Client: The target is a DEAD/DEAH box helicase family protein from Bacillota, and the sequence may be only one domain of it.
Target sequence: MSKSVIQGNIAASATARGNRVLFIVHRKELCQQITNTFAACGVDFSLCTVGMVQTVCRRLAKTPEPKLILVDEAHHILSQSYLSILQHFPGAVVLGFTATPQRMNEGGLGA
The binder is a nanobody, numbered sequentially along the chain rather than by an antibody scheme.
Starting design: QVQLVESGGGLVQAGGSLRLSCAASGSFPNVLSEGWYRQAPGKQRELVAAITTDGETKYADSVKGRFTISRDNAKNTVYLQMNSLKPGDTAVYYCNLKTLEGARSYHYWGQGTQVTVSS

Structure prediction before any mutation:
């Protein structure tokens, strides 16, 4: 199963429950492809924003409040532009995705 | 071991003030924000106030101008100063700490402290 289909199924489930989703991409060229995939997964786009990280971090006040933030290619998730978005929305759950998602969530939980 | 311990709740007359404290112990990687949530009987838990690691604050509209969140980094303690309290502020108040561990967020919660505002 491709990563974009996995991400789309998660977003579709969240929007079906009425939860707003913010999907963050690093590359502008991917926005249309992601949107097409998410539509095929059944995402409710009245509750889903797909945005490039650099655009969203400069327009935080205009970004609808999400309950879920999905981060594509999350190996740079600690960079300033990503962190500014994640910190702006304290109530949102964050899920990041990488090409090699090995051990990303093992190392600090509850410690 | 990670623990969040709230204190400072109680019964207060409308118009009064309370100060909540949340002391954190243990080790937390990559803290994104700390904050306060509240839950009244029969309602969902809602964000009251949050403060990020770089000091940015966010408040629910219902508490803006009356509540102030602050942090003492030396004591690893977050405070919520609650002024001009209203009966509608009656709830259990929960301390929250949000981390980024790998590429996933986690929320840590205290046990809660009751705030009751009499009319």
């Amino acid at each position: 199963m491709s990563k974009s289909v996995i991400q789309g199924n998660i977003a579709a489930s969240a929007t079906a429950r009425g939860n707003r989703v913010l999907f963050i991409v690093h590359r502008k060229e991917l926005c249309q492809q992601i949107t097409n995939t998410f539509a095929a997964c059944g995402v409710d786009f009245s509750l889903c924003t797909v945005g490039m990280v650099q655009t969203v971090c400069r327009r935080l006040a205009k970004t609808p409040e999400p309950k879920l933030i999905l981060v594509d290619e999350a190996h740079h998730i600690l960079s300033q532009s990503y962190l500014s978005i994640l910190q702006h929305f304290p109530g949102a759950v964050v899920l990041g995705f990488t090409a090699t998602p090995q051990r990303m969530n093992e190392g600090g939980l509850g410690a | 071991q990670v623990q969040l311990v709230e204190s400072g709740g109680g019964l207060v007359q409308a118009g009064g003030s309370l100060r909540l404290s949340c002391a954190a112990s243990g080790s937390f990687p990559n803290v994104l924000s700390e904050g306060w949530y509240r839950q009244a009987p029969g309602k969902q838990r809602e964000l009251v106030a949050a403060i990020t690691t770089d000091g940015e604050t966010k408040y629910a509209d219902s508490v803006k101008g009356r509540f102030t969140i602050s942090r003492d980094n030396a004591k690893n303690t977050v405070y919520l100063q609650m002024n001009s309290l209203k009966p509608g502020d009656t709830a259990v108040y929960y301390c929250n700490l949000k981390t980024l561990e790998g590429a996933r967020s986690y929320h840590y919660w205290g046990q809660g402290t009751q705030v009751t505002v009499s009319s």
How does it sit on the target?

Consultant: Everything said here about binding comes from computed structures and computed outcomes; nothing is measured. In the model, the third CDR loop lies along a target strand. The backbones of the binder's Ala103 and Ser105 hydrogen-bond with the backbones of the target's Gly96 and Val94, and the Ser105 side chain adds a bond to Val94's backbone. Nearby, the binder's Leu100 rests on the target's Ile77 and Leu86, Arg104 lies against Leu95, and the Lys98 side chain bonds to the backbones of Phe89, Pro90 and Ala92. From the first loop, Leu32 covers Leu86 and Gln87. In the second, Lys58 forms a salt bridge with Glu65, bonds to His88's backbone and touches Pro90; Ala50 also meets Pro90, while Thr52 and Thr53 both reach Gln87.

Client: Take Ser33→Gly + Leu100→Tyr first, one swap in the first loop and one in the third. What happens?

Consultant: Predicted binding is far weaker, so the working design stays as it is. Ser33 has only a slight contact with the target's Pro90, whereas Leu100 sits on Ile77 and Leu86. The mutant has no reliable pose, so its new contacts can't be read. Tyrosine's bulk and polar hydroxyl may suit that greasy spot poorly, but the paired swaps can't be separated.

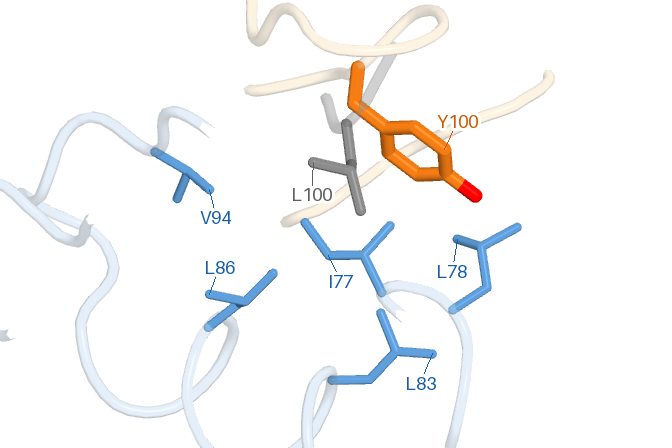
Close-up of Leu100→Tyr laid onto the earlier pose, old side chain gray, new one orange, and the target's Ile77, Leu78, Leu83, Leu86 and Val94 blue. Here and below, any dashes link polar atoms that lie close in one sampled model; a bond that most other predictions lack is treated as absent in the text.

Client: What about Ala103→Ile, in the third loop?

Consultant: Predicted binding is essentially unchanged, and the swap isn't carried forward. Residue 103 keeps its backbone bond with the target's Gly96, and the larger isoleucine also reaches Ala74. That extra greasy contact seems to add little.

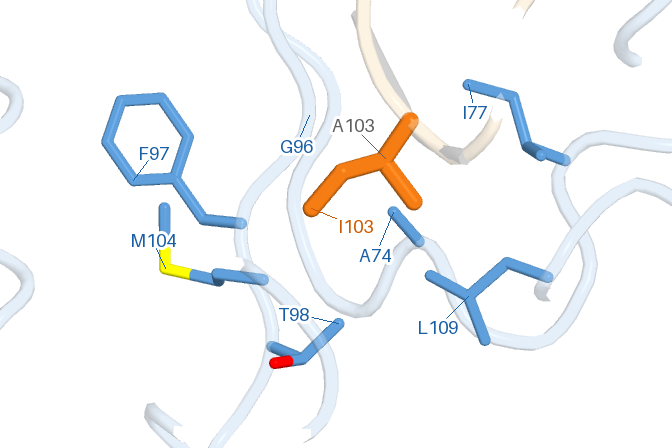
Close-up of Ala103→Ile with the target's Ala74, Ile77, Gly96, Phe97, Thr98, Met104 and Leu109.

Client: And next door, Arg104→Thr?

Consultant: This one makes no real difference to predicted binding either, and the working design keeps Arg104. The arginine lies against the target's Leu95; the shorter threonine touches Gly107 instead. One modest contact replaces another, which may be why little changes.

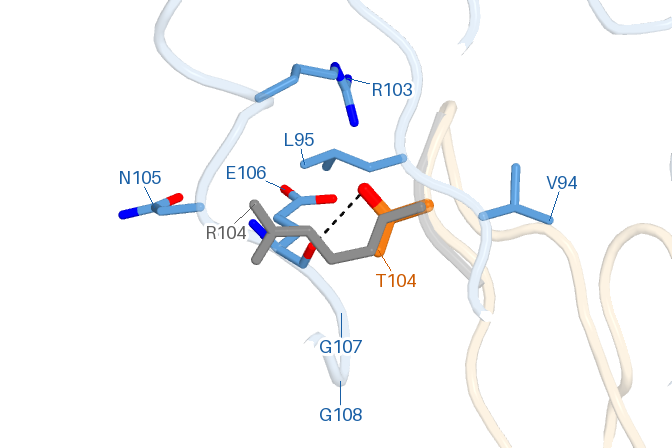
Close-up of Arg104→Thr with the target's Val94, Leu95, Arg103, Asn105, Glu106, Gly107 and Gly108.

Client: Now Leu32→Val + Ser105→Arg, joining the first and third loops.

Consultant: The mutant is predicted to bind far more weakly and is dropped. Leu32 covers the target's Leu86 and Gln87, while Ser105 bonds to Val94 through both backbone and side chain. No dependable pose remains. Arginine is much larger than serine and charged, a plausible problem beside Val94, though the shorter valine at 32 could also contribute.

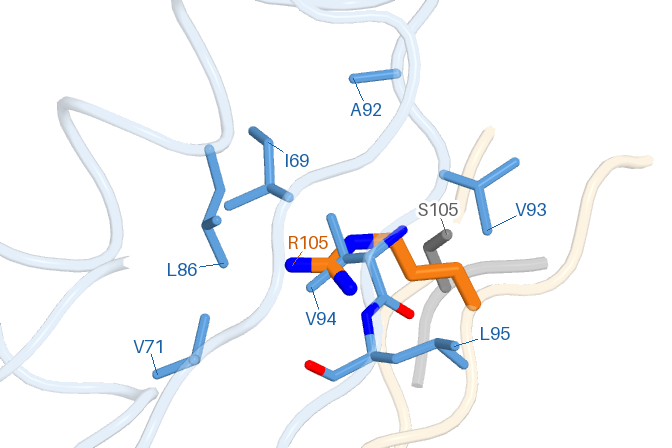
Close-up of Ser105→Arg laid onto the earlier pose, with the target's Ile69, Val71, Leu86, Ala92, Val93, Val94 and Leu95.

Client: Leu100→Ile + Tyr106→Arg, both in the third loop?

Consultant: Predicted binding holds level, so neither swap is kept. Ile100 still touches the target's Ile77 but trades Leu86 for Val94, and the binder's Asn30 gains a contact with Leu78. Residue 106 has no steady target contact before or after. Isoleucine is as greasy as leucine, which may be why the exchange is tolerated in this pairing.

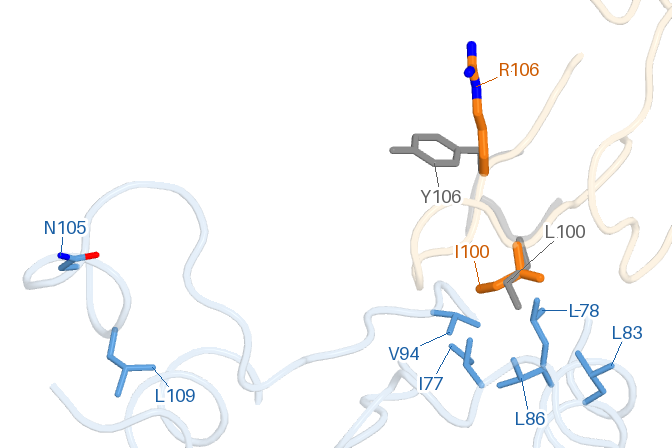
Close-up of Leu100→Ile + Tyr106→Arg with the target's Ile77, Leu78, Leu83, Leu86, Val94, Asn105 and Leu109.

Client: Suppose position 100 takes a histidine instead: Leu100→His, alone.

Consultant: That leaves predicted binding far weaker, and Leu100 remains. The leucine's contacts with the target's Ile77 and Leu86 give way to a model with no trustworthy placement. With a single swap, the loss belongs to this position. Histidine's polarity is a likely reason, given the greasy neighbors.

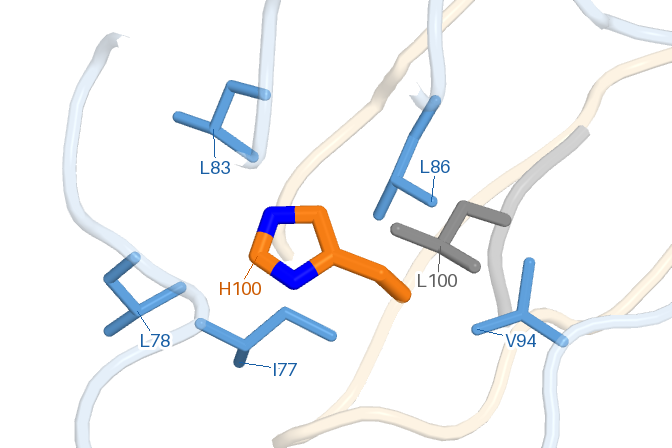
Close-up of Leu100→His with the target's Ile77, Leu78, Leu83, Leu86 and Val94.

Client: His107→Trp, near the end of the third loop?

Consultant: No meaningful shift in predicted binding, so the working design keeps His107. The histidine only grazes the target's Pro90 and Ala92. The tryptophan settles against Gly91 and Val93, yet this fuller contact brings no predicted gain, and the contacts don't say why.

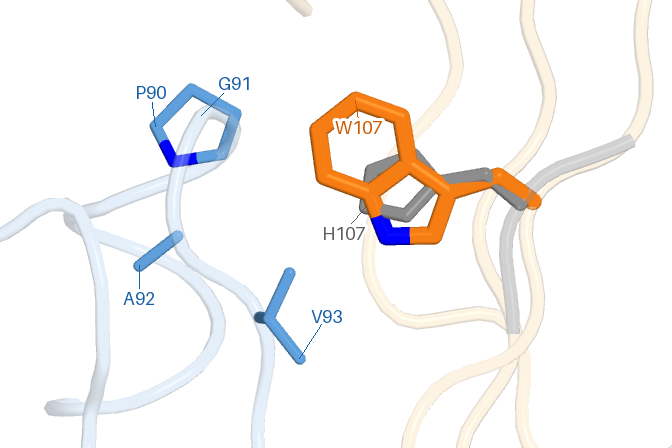
Close-up of His107→Trp with the target's Pro90, Gly91, Ala92 and Val93.

Client: Then Thr53→Val + Ser105→Val, in the second and third loops.

Consultant: Far weaker predicted binding again, and both swaps are discarded. Thr53 hydrogen-bonds to the target's Gln87, and Ser105 holds Val94. Valine's side chain can make neither side-chain hydrogen bond, which may matter, but the mutant has no reliable pose and the two losses can't be told apart.

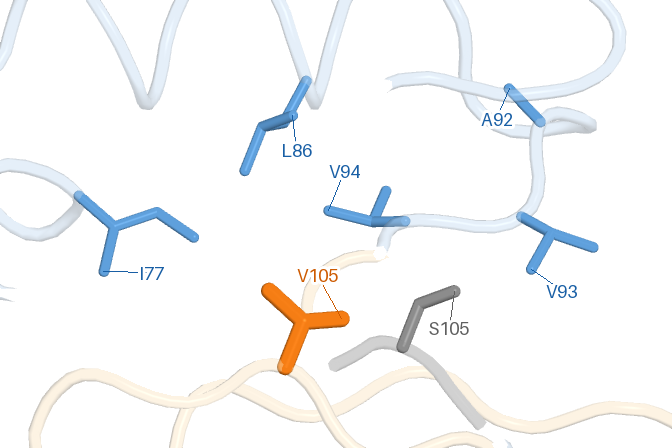
Close-up of Ser105→Val with the target's Ile77, Leu86, Ala92, Val93 and Val94.

Client: Thr52→Ser + Tyr106→Arg, again across the second and third loops?

Consultant: Predicted binding is stronger, and this mutant becomes the working design. Ser52 still touches the target's Gln87, as Thr52 does, and Arg106 has no steady contact, like the tyrosine it replaces. The visible gain is elsewhere: the binder's Glu56 now hydrogen-bonds to His88. That may help, but the contacts don't show which swap deserves the credit.

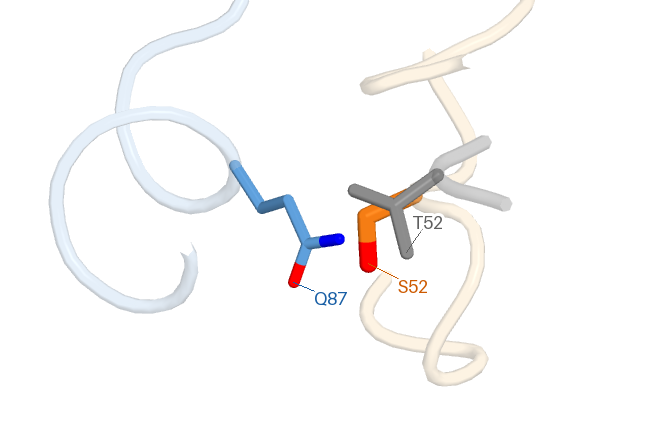
Close-up of Thr52→Ser with the target's Gln87.

Client: On that new background, Ser33→Asn in the first loop?

Consultant: Stronger again in the prediction, so Asn33 joins the working design. Where Ser33 only brushes the target's Pro90, Asn33 rests on it properly, and its side chain bonds to Gln87's backbone. The longer, polar and uncharged side chain probably accounts for the gain.

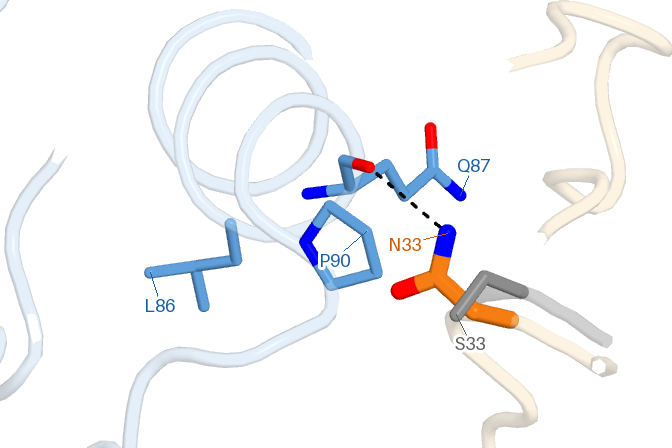
Close-up of Ser33→Asn with the target's Leu86, Gln87 and Pro90.

Client: How does a close relative do there, Asn33→Asp?

Consultant: Much worse: predicted binding is far weaker, and Asn33 stays. The model no longer finds a dependable pose, so the bond to Gln87's backbone and the contact with Pro90 can't be counted on. Aspartate nearly matches asparagine in size but carries a negative charge, so charge is the likely culprit.

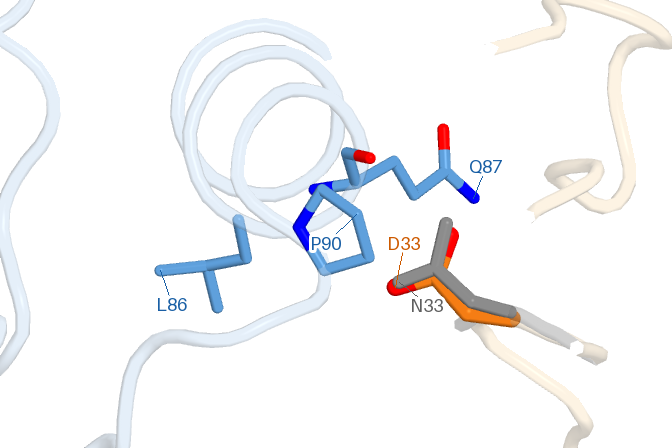
Close-up of Asn33→Asp laid onto the earlier pose, with the target's Leu86, Gln87 and Pro90.

Client: Ser52→Pro, in the second loop?

Consultant: Predicted binding stays about where it is, and Ser52 is retained. Pro52 still touches the target's Gln87, but two neighboring bonds disappear: Thr53 to Gln87 and Glu56 to His88. Since the prediction hardly moves, neither bond looks decisive in this setting.

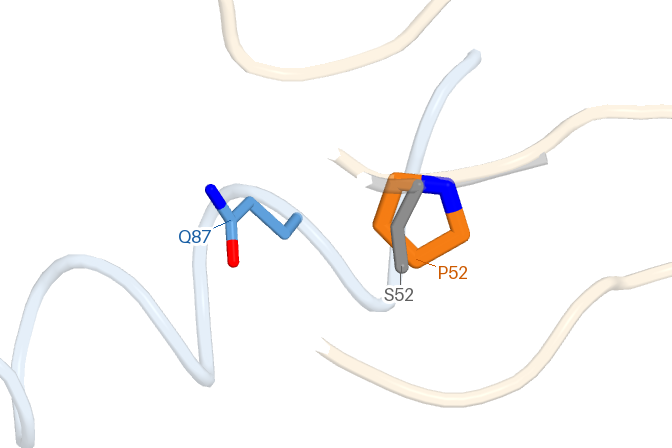
Close-up of Ser52→Pro with the target's Gln87.

Client: Next is Asn33→Trp + Lys58→Ser, from the first and second loops.

Consultant: The prediction falls to far weaker binding, and the working design is untouched. Asn33 holds the target's Gln87 and Pro90; Lys58 pairs with Glu65, bonds to His88's backbone and touches His88 and Pro90. The mutant gives no reliable pose. Serine lacks the positive charge needed to pair with Glu65, and tryptophan is far bulkier than asparagine, so either swap could be to blame.

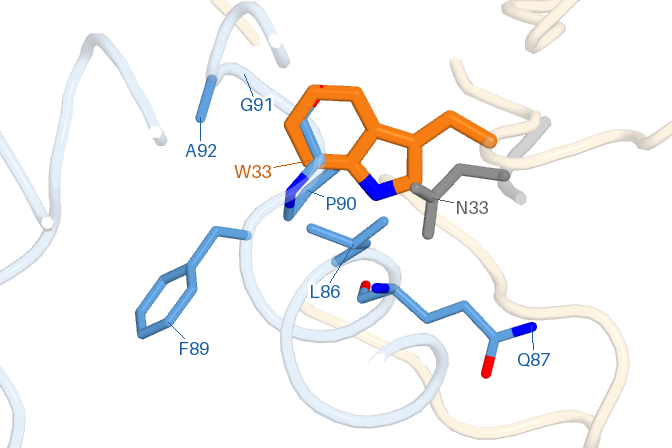
Close-up of Asn33→Trp laid onto the earlier pose, with the target's Leu86, Gln87, Phe89, Pro90, Gly91 and Ala92.

Client: Ser105→Leu, this time with nothing else changed?

Consultant: Predicted binding is far weaker, and Ser105 stays. Here the loss belongs to position 105 alone. Leucine is larger and can't supply the side-chain bond to the backbone of the target's Val94, a likely part of the trouble, and the model offers no confident placement.

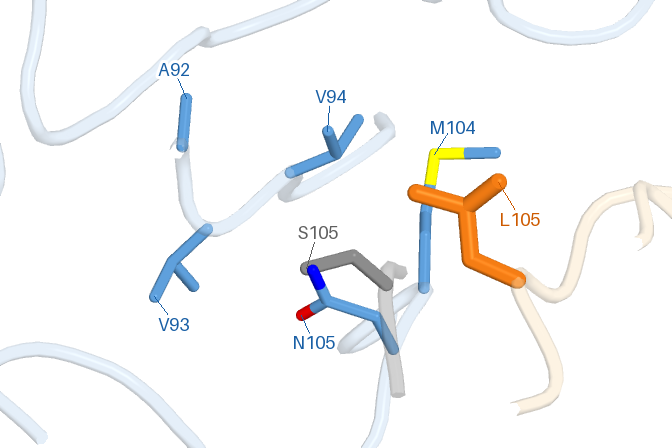
Close-up of Ser105→Leu with the target's Ala92, Val93, Val94, Met104 and Asn105.

Client: Glu101→Leu, in the third loop?

Consultant: Nothing much changes in predicted binding, and Glu101 is kept. Neither side chain makes a steady contact with the target, which fits the flat result.

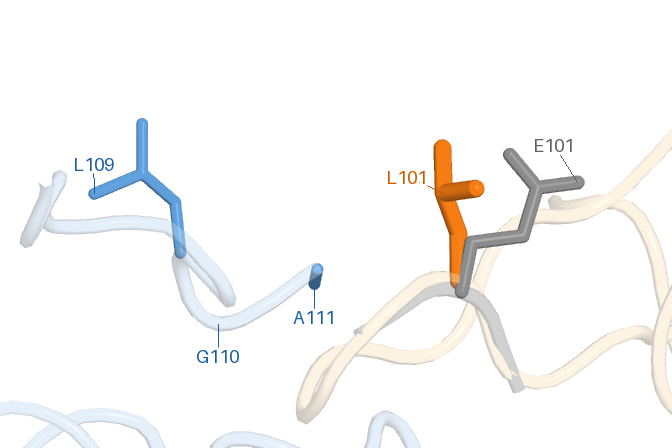
Close-up of Glu101→Leu with the target's Leu109, Gly110 and Ala111.

Client: Back to 105 with a side chain that keeps the hydroxyl: Ser105→Thr.

Consultant: Even so, predicted binding is far weaker, and the swap is rejected. Thr105 keeps every listed contact with the target's Val94, backbone and side chain alike. The one recorded loss is the binder's Leu32 letting go of Leu86. Threonine's extra bulk may be unwelcome, but the contacts don't really explain so large a drop.

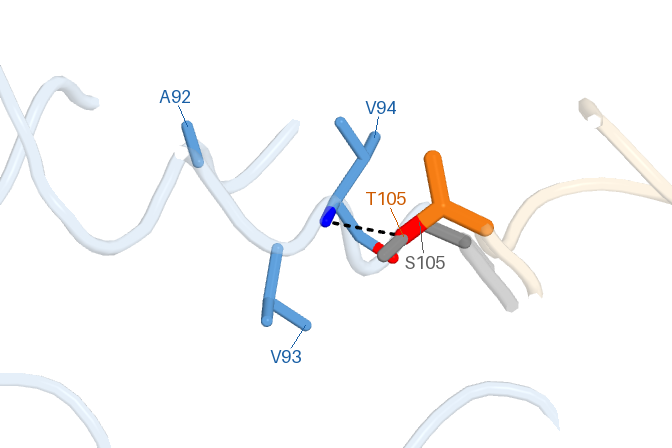
Close-up of Ser105→Thr with the target's Ala92, Val93 and Val94.

Client: His107→Phe, at the position where tryptophan was tried?

Consultant: Predicted binding is stronger, and Phe107 enters the working design. His107 only skims the target's Pro90 and Ala92, while Phe107 sits against Val93. A greasy aromatic ring plausibly suits valine better than histidine does. Tryptophan also reaches Val93 without a predicted gain, though on an earlier background, so the contacts don't settle why phenylalanine does better.

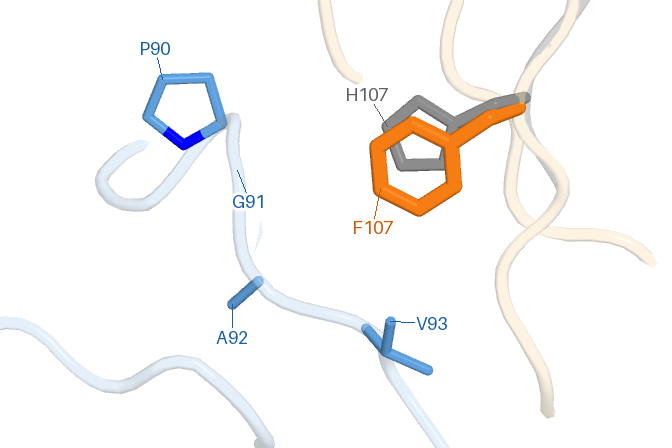
Close-up of His107→Phe with the target's Pro90, Gly91, Ala92 and Val93.

Client: And Lys58→Ile + Leu100→Ile, in the second and third loops?

Consultant: Far weaker in the prediction, so both swaps are left out. Lys58 bridges to the target's Glu65, and Leu100 sits on Ile77 and Leu86; the mutant has no dependable pose. Isoleucine can't replace lysine's charge, and Leu100→Ile is tolerated in its earlier pairing, so suspicion leans toward 58 without being proved.

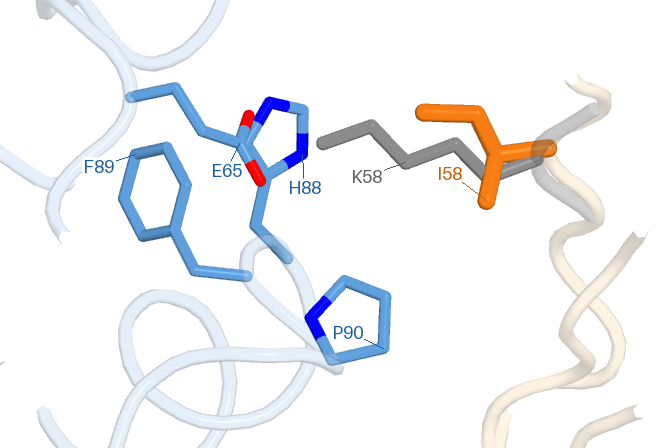
Close-up of Lys58→Ile laid onto the earlier pose, with the target's Glu65, His88, Phe89 and Pro90.

Client: Which design comes out best overall?

Consultant: The one carrying Ser33→Asn, Thr52→Ser, Tyr106→Arg and His107→Phe, with far stronger predicted binding than the starting design.
Final design: QVQLVESGGGLVQAGGSLRLSCAASGSFPNVLNEGWYRQAPGKQRELVAAISTDGETKYADSVKGRFTISRDNAKNTVYLQMNSLKPGDTAVYYCNLKTLEGARSRFYWGQGTQVTVSS

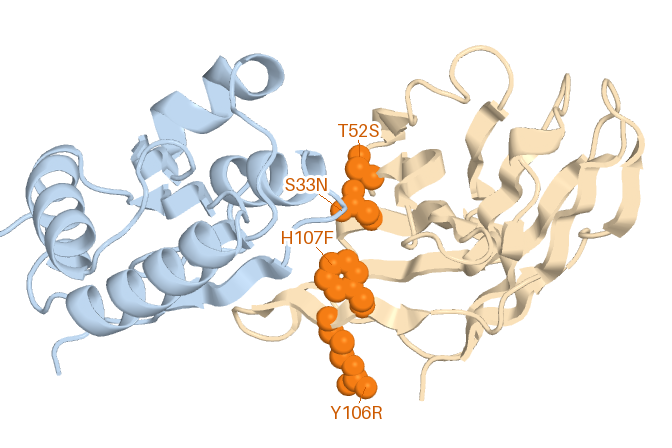
The whole final complex, target pale blue and binder pale orange, with the side chains that differ from the start as orange spheres.

Client: What does this target want from a binder, then?

Consultant: The predictions favor a third loop that pairs with the target's strand at Val94 and Gly96, with a small serine at 105; every replacement tried there, alone or paired, is costly. At 100 they favor a greasy leucine over Ile77 and Leu86. Histidine fails there alone, tyrosine fails in a pair, and isoleucine's results are mixed. At 33 they favor uncharged, polar asparagine by Gln87 and Pro90, and aspartate is best avoided. Position 107 favors phenylalanine against Val93. Lysine at 58, facing Glu65, looks worth keeping, though its replacements are only tested alongside other swaps. Lys98 and Leu32 also contact the target in the final model, but Lys98 is never varied and Leu32 never alone. Positions 52, 101, 103 and 104 look more forgiving, so they offer room for change but little evidence of gain.